# Changing an antibody Fv against a bacterial STAS domain protein

The target was a bacterial STAS domain-containing protein: MQVNKSESKWLVVIEDQDNKLGLINMIRHLDKVVSELEMSKIPNLLLEIDLAKLNSANSELIAKFVELQSILVRTDGRLNVINANPELKSSFDVVMLDKIIPIQYVGQEDPGEDGYAYDDYELPDDGDDE

The starting design was an antibody Fv: VH: EVKLVESGGGLVKLGGSLKLSCAASGFTLSKYEMSWVRQTPEKRLELVAAINRDGSKTYYPDTVKGLFTISRDNAKNTLYLQMSRLKSEDTALYYCTRGGLGILGLRDYDYWGQGTSVTVSS VL: DIVLTQSTSSLSASLGDRVTITCRASQDVLFHISWYQQRPDGTVKLLIYYLAFLESGVPSRFSGSGSGTDYSLTITNLEQEDIATYFCQQNLPGKPITFGGGTKLEIK

This is the structural model for those sequences.
Amino acid sequence: MQVNKSESKWLVVIEDQDNKLGLINMIRHLDKVVSELEMSKIPNLLLEIDLAKLNSANSELIAKFVELQSILVRTDGRLNVINANPELKSSFDVVMLDKIIPIQYVGQEDPGEDGYAYDDYELPDDGDDE
Amino acid sequence: EVKLVESGGGLVKLGGSLKLSCAASGFTLSKYEMSWVRQTPEKRLELVAAINRDGSKTYYPDTVKGLFTISRDNAKNTLYLQMSRLKSEDTALYYCTRGGLGILGLRDYDYWGQGTSVTVSS
Amino acid sequence: DIVLTQSTSSLSASLGDRVTITCRASQDVLFHISWYQQRPDGTVKLLIYYLAFLESGVPSRFSGSGSGTDYSLTITNLEQEDIATYFCQQNLPGKPITFGGGTKLEIK
Repeated sequence: MQVNKSESKWLVVIEDQDNKLGLINMIRHLDKVVSELEMSKIPNLLLEIDLAKLNSANSELIAKFVELQSILVRTDGRLNVINANPELKSSFDVVMLDKIIPIQYVGQEDPGEDGYAYDDYELPDDGDDE
Repeated sequence: EVKLVESGGGLVKLGGSLKLSCAASGFTLSKYEMSWVRQTPEKRLELVAAINRDGSKTYYPDTVKGLFTISRDNAKNTLYLQMSRLKSEDTALYYCTRGGLGILGLRDYDYWGQGTSVTVSS
Repeated sequence: DIVLTQSTSSLSASLGDRVTITCRASQDVLFHISWYQQRPDGTVKLLIYYLAFLESGVPSRFSGSGSGTDYSLTITNLEQEDIATYFCQQNLPGKPITFGGGTKLEIK
């Protein structure tokens, strides 16, 4: 995993070696990025995570993306996920990740910016409430 | 300044009825889902009623279904809880709560009142 | 209903400490976890929603993490005002909202 830093943009690149070492190692590296961003509080930072080489994701890895986004929005930044394999879409959809993080899939045109606001949840059906 | 003020609590006999009110200020009630959450003497929190923005849908857990009725008067910026056939286990501090409007936060309670106490005596 | 278990009912710590409060769900809640602070006077405040997002006005020394069935609230640099009971809540779509039993935090 490489982290390339510029004045207003950081790029995290998943590498082939990261898949061989497993998701636990990727999570540990992302934990370091989380800690650094919490301490530095860089304003208006764009963080991109390049997933071109990522073969699979689990809920623990995805939780780190949510944590990164939560930190970035505190200082008016954002997280974008780029070059995601379309096979990852089901893993991301089950946790509604696309509702809080812009995701660009390989071979897909930029979908444009989705808003972070969504329609109301419906109340749970309790049967005979009417 | 968002404010929720509950009233109408008190001492009531087993099998009695009570109507709680929640006066909302600092926001437009009709834009928000609203709920009643109670805290038992054992300090446990439980949702007892919820209502959508226009009042067309409600939710009750089985423990109070058919006994409690949530309603709203959006013109008066007021939420209500009608409680009937009260039991000793209904003794609690009753909070009025507002659903959040943020990302996925519609069922998070971003504002709480101070609560109104209901004691059901034998 | 989804049961949330906060295994520690009471916890003592010193000013400046780092504390972690845990919440275990009876099933995967897909990051739909929120945390509330109830002060001794009964005032309740939303701290964290959707796993890790801070509600407006909440100090950055509060953080949330977890996945699957295991979630936690972390407070760093503990301050006197943090004396409170902390509740987790799940709001998984299509399920009734439920709360954990609470963890009371006291400062020595």

Structures and outcomes alike were computer predictions, never measurements. H: and L: mark heavy- and light-chain residues, numbered sequentially along each chain; unprefixed residues belong to the target.

The light chain lay against a helical surface. Its CDR-L2 loop covered the stretch from Ala63 to Arg74 and reached Ile100, while CDR-L1 met Ile62, Val94 and Val95. The heavy chain touched Met96 and an acidic loop around Tyr121. Each mutant was compared with the working design, the best so far.

## 1. H:Leu106, L:Tyr50, L:Leu51 and L:Phe53

The first mutant had asparagine in place of H:Leu106, glycine in place of L:Tyr50, isoleucine in place of L:Leu51 and leucine in place of L:Phe53. H:Leu106 had touched Asp120 and Tyr121. L:Tyr50 had rested on Val66 and Ile100 and hydrogen-bonded to the Val95 backbone, L:Leu51 had covered Ala63 and Val66, and L:Phe53 had met Gln69, Ser70, Val73 and Ile100.

The combination was predicted to be very harmful, and no reliable pose emerged. Removing both aromatic rings probably hollowed out the helical contact, though no change could be blamed individually.

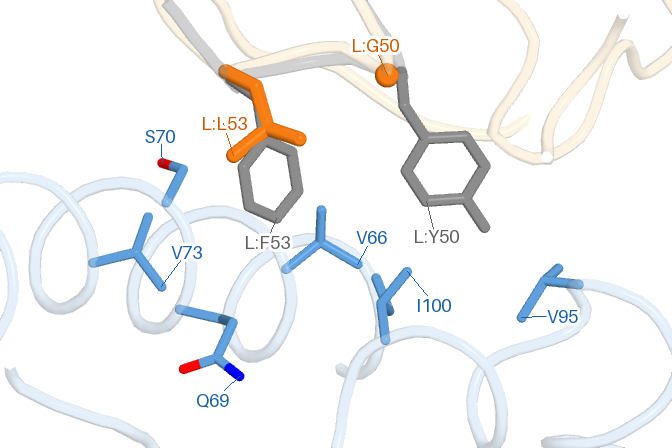
Leucine at L:53 and glycine at L:50, overlaid on the earlier pose near Val66, Val95 and Ile100, with old side chains gray, new ones orange and target residues blue. Each close-up shows one of several predicted models, with close polar atoms joined by dashes; the discussion ignores those that don't recur across predictions.

## 2. L:Phe53

Histidine in place of L:Phe53 altered the ring lying against Val73 and Ile100. The calculation strongly disfavored it and could not place the antibody with confidence. Histidine is aromatic but smaller and more polar, and likely suited these greasy neighbors poorly.

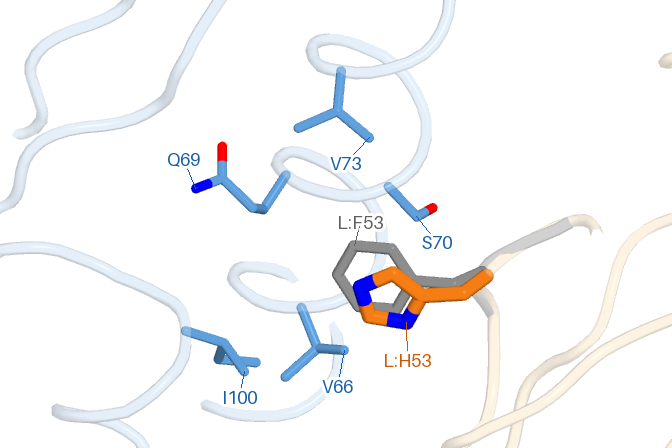
Histidine at L:53, overlaid on the earlier pose beside Val73 and Ile100.

## 3. H:Arg53, H:Gly100, H:Leu104 and L:Phe53

This mutant carried lysine in place of H:Arg53, proline in place of H:Gly100, glycine in place of H:Leu104 and leucine in place of L:Phe53. The arginine had grazed Asp120, H:Gly100 had no lasting contact, H:Leu104 had lain on Met96 and Tyr121, and the phenylalanine on Val73 and Ile100.

The set was predicted to be highly deleterious, leaving the pose uncertain. Losing the phenyl ring was a plausible cause, but proline and glycine could also have reshaped CDR-H3.

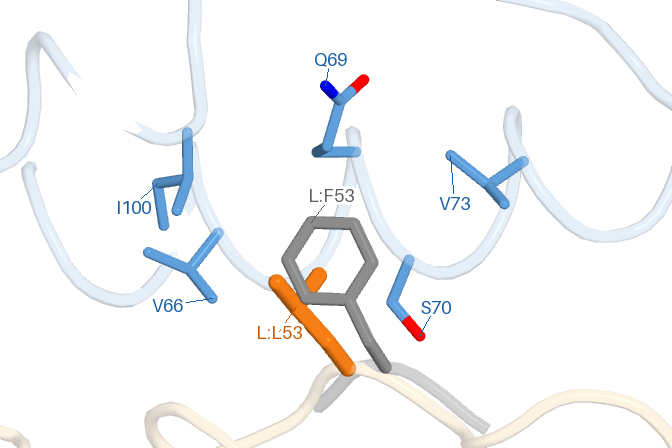
Leucine at L:53 with Val66, Val73 and Ile100.

## 4. H:Leu104 and L:Phe31

Glutamine in place of H:Leu104 accompanied leucine in place of L:Phe31. The old leucine had contacted Met96 and Tyr121; the phenylalanine had spanned Ser59, Ile62, Ala63, Val66 and Val95.

The pair was predicted to be beneficial and entered the working design. H:Gln104 made no persistent contact, and L:Leu31 kept Ile62 and Ala63. This smaller footprint did not explain the gain.

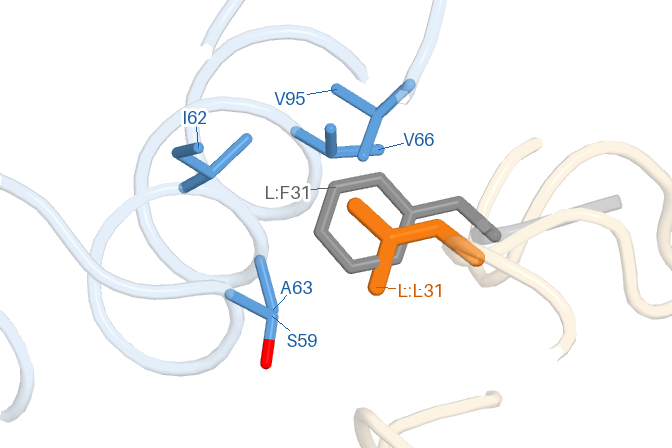
Leucine at L:31 with Ile62, Ala63 and Val95.

## 5. H:Tyr59 and L:Leu51

Here asparagine stood in place of H:Tyr59, which by now only brushed Asp129, and valine in place of L:Leu51, which covered Ala63 and Val66. The calculation disfavored the mutant.

Neither new residue held the target, the pose shifted, and L:Ala52 left Glu67. Valine may have been too short to reach the helix, though it was not tested alone.

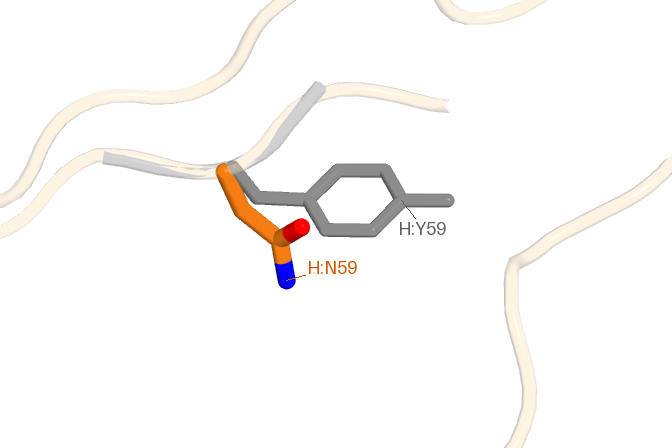
Asparagine at H:59, with the previous binder overlaid on the new pose and no target residue near enough to draw.

## 6. H:Glu33, H:Asn52, H:Gly105 and L:His32

The changes were glutamine in place of H:Glu33, lysine in place of H:Asn52, glutamate in place of H:Gly105 and phenylalanine in place of L:His32. H:Glu33 had skimmed Leu123, H:Asn52 and H:Gly105 had no stable partners, and L:His32 had sat on Val95 and Met96.

Together they were predicted to be helpful, and all were kept. In a shifted pose, H:Gln33 met Tyr121 and Leu123, H:Lys52 met Leu123, and H:Glu105 stayed free. H:Arg53 gained a salt bridge to Asp120, and H:Tyr59 reached Pro124. L:Phe32 retained Val95 and Met96, plausibly a better match for their nonpolar side chains. Removing an acid and adding a base near the acidic loop may also have contributed.

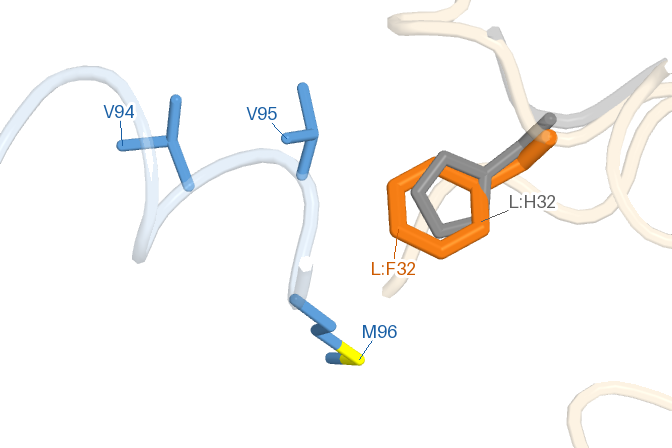
Phenylalanine at L:32 with Val94, Val95 and Met96.

## 7. L:Phe53 and L:Ile97

Histidine in place of L:Phe53 was paired with tryptophan in place of L:Ile97. The phenylalanine had touched Val66, Gln69, Ser70, Val73 and Ile100, and the isoleucine Tyr121.

This was strongly disfavored by the calculation, with no dependable pose. Histidine alone had done likewise in mutant 2, so the effect of tryptophan remained unknown.

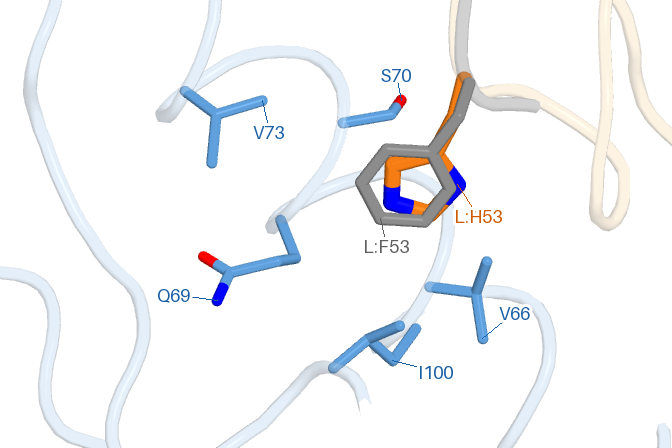
Histidine at L:53, overlaid on the earlier pose near Val66, Val73 and Ile100.

## 8. H:Arg53

Lysine went in place of H:Arg53, the salt-bridge partner of Asp120. The change was predicted to be neutral and was not kept. Lysine formed no lasting contact and H:Gln33 lost Leu123, suggesting that both interactions were dispensable.

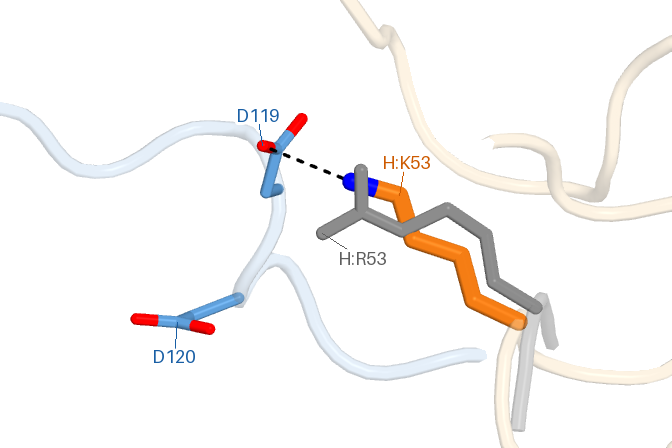
Lysine at H:53 with Asp119 and Asp120.

## 9. L:Gly94

Serine was tried in place of L:Gly94, which lightly touched Pro124. It was predicted to be harmless, but was not adopted. Serine found no partner, and as the pose moved, H:Gln33 lost Leu123 and H:Arg53 no longer lay against Asp120. This edge of the interface appeared tolerant.

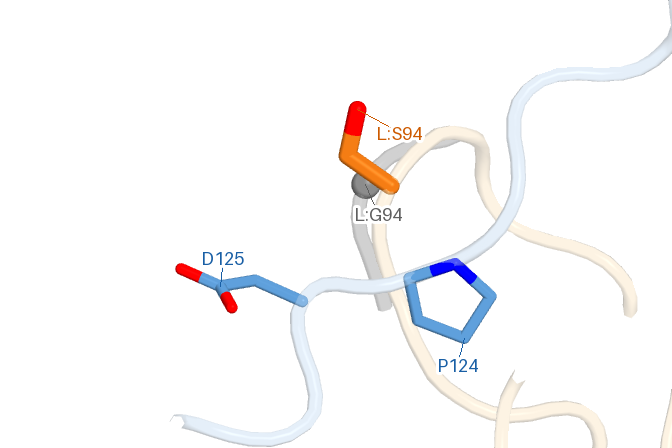
Serine at L:94 with Pro124 and Asp125.

## 10. L:Phe53

Lysine in place of L:Phe53 put a flexible, charged chain where the ring had met Val66, Val73 and Ile100. The predicted effect was severely harmful, and the pose was unresolved. Burying a charge among nonpolar side chains would probably be costly.

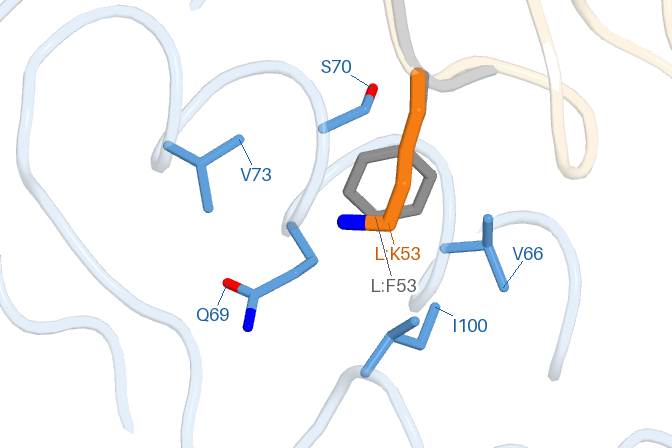
Lysine at L:53, overlaid on the earlier pose near Val66, Val73 and Ile100.

## 11. H:Ile103

Alanine in place of H:Ile103 shortened a side chain that just reached Ala117. The calculation was indifferent, and isoleucine stayed. Alanine settled against Met96, so bulk here seemed unnecessary.

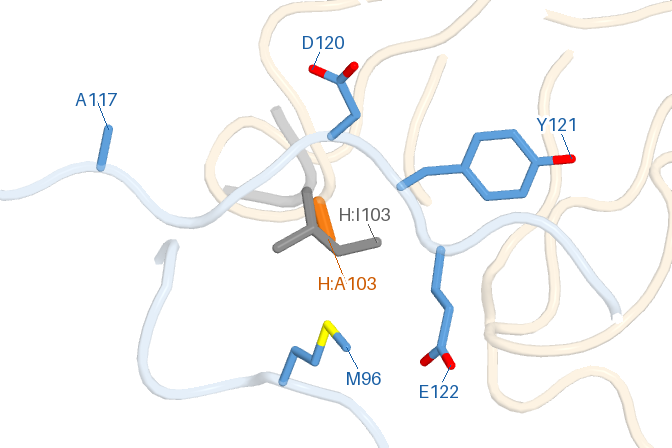
Alanine at H:103 with Met96, Ala117 and Tyr121.

## 12. H:Lys52, H:Gly102, H:Gln104 and H:Asp108

This mutant combined leucine in place of H:Lys52, leucine in place of H:Gly102, lysine in place of H:Gln104 and arginine in place of H:Asp108. H:Lys52 had rested on Leu123. The others had made glancing contacts: the glycine with Tyr118 through Asp120, the glutamine with Ala117, and the aspartate with Tyr121.

The changes were predicted to be deleterious. H:Leu52 touched Asp120 and Leu123, H:Lys104 brushed Lys99 and Ile100, and the other two made no steady contact. H:Gln33 traded Leu123 for a hydrogen bond to the Tyr121 backbone, and H:Arg107 met Tyr121. Possible costs included losing a positive charge at H:52 and placing one near Lys99.

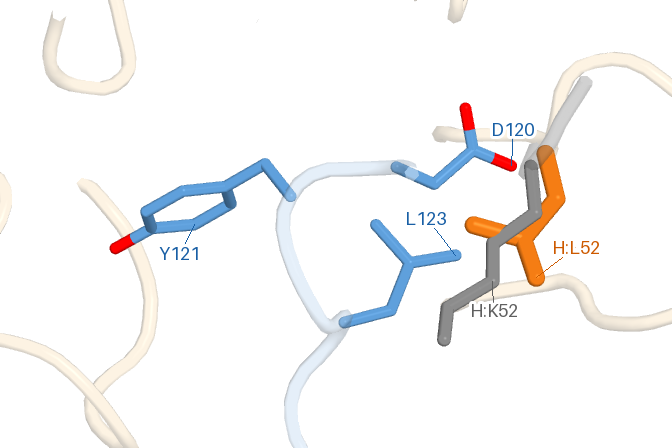
Leucine at H:52 with Asp120, Tyr121 and Leu123.

## 13. H:Leu106

Glycine in place of H:Leu106 removed a side chain then resting on Met96. The calculation favored it, and it joined the working design.

Glycine had no stable contact itself, but H:Gln104 reached Met96 and H:Ile103 reached Lys99, while H:Arg53 lost its salt bridge. Extra room or flexibility perhaps let CDR-H3 settle better.

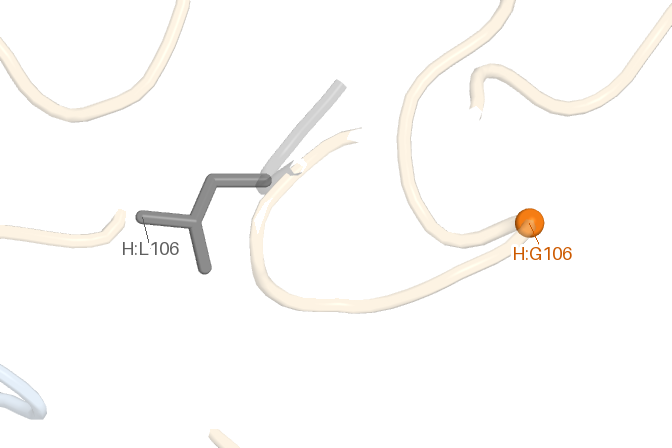
Glycine at H:106, with the previous binder overlaid on the new pose and no target residue within drawing range.

## 14. L:Ala52

Aspartate was put in place of L:Ala52, which lay against Glu67 and hydrogen-bonded through its backbone to Ser70. It was predicted to be highly deleterious, and no trustworthy pose remained. A larger, negative side chain probably crowded the helix and repelled Glu67.

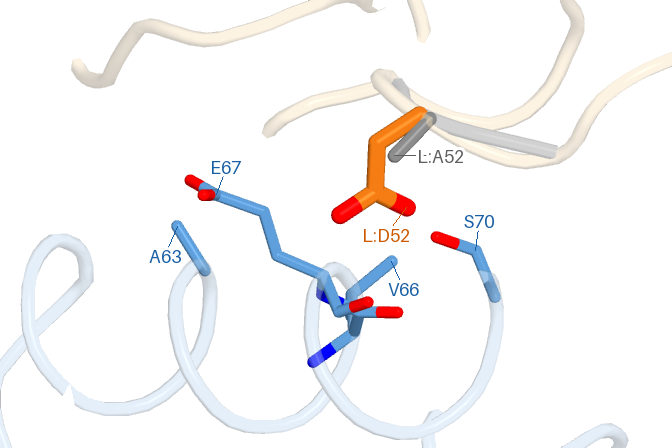
Aspartate at L:52, overlaid on the earlier pose beside Glu67 and Ser70.

## 15. H:Lys52 and H:Arg107

Asparagine returned in place of H:Lys52, alongside glutamate in place of H:Arg107. The lysine had contacted Leu123, and the arginine had skimmed Tyr121.

The pair was predicted to be harmful. Neither replacement engaged the target, although H:Ile103 gained Ile100 and L:Leu30 gained Val95. Both changes made the antibody more negative, likely a poor match for the acidic loop.

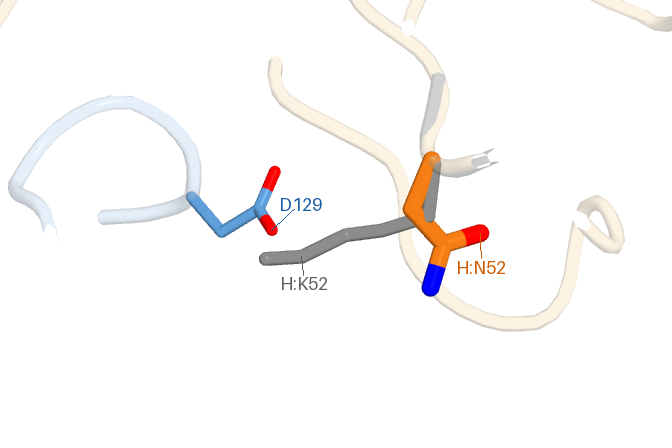
Asparagine at H:52 with Asp129, with the previous binder overlaid on the new pose.

## What the target wants

The best design was mutant 13, which carried the changes from mutants 4 and 6 as well. It was strongly favored over the start, and its predicted interface was confident: VH: EVKLVESGGGLVKLGGSLKLSCAASGFTLSKYQMSWVRQTPEKRLELVAAIKRDGSKTYYPDTVKGLFTISRDNAKNTLYLQMSRLKSEDTALYYCTRGGLGIQEGRDYDYWGQGTSVTVSS VL: DIVLTQSTSSLSASLGDRVTITCRASQDVLLFISWYQQRPDGTVKLLIYYLAFLESGVPSRFSGSGSGTDYSLTITNLEQEDIATYFCQQNLPGKPITFGGGTKLEIK

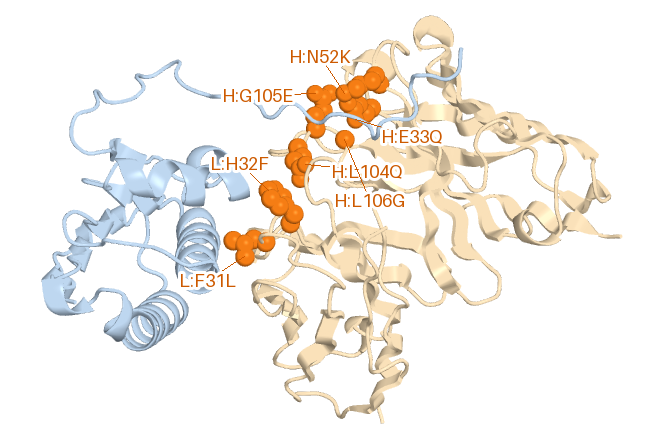
The final complex, with the target pale blue, the binder pale orange and side chains differing from the start as orange spheres.

The predictions favored an intact CDR-L2 on the helices: phenylalanine at L:53 against Val66, Val73 and Ile100, and a small, uncharged residue at L:52 beside Glu67. L:Tyr50 and L:Leu51 also carried this contact, although they were changed only in combinations. Nonpolar L:Leu31 and L:Phe32 covered Ile62, Ala63, Val95 and Met96, but neither was credited alone.

On the heavy chain, the calculation preferred glycine to leucine at H:106 and, less certainly, lysine at H:52 by Leu123. The Asp120 salt bridge and bulk at H:103 appeared optional. The predictions argued against histidine or lysine at L:53, aspartate at L:52 and, tentatively, stripping positive charge from the face that met the acidic loop.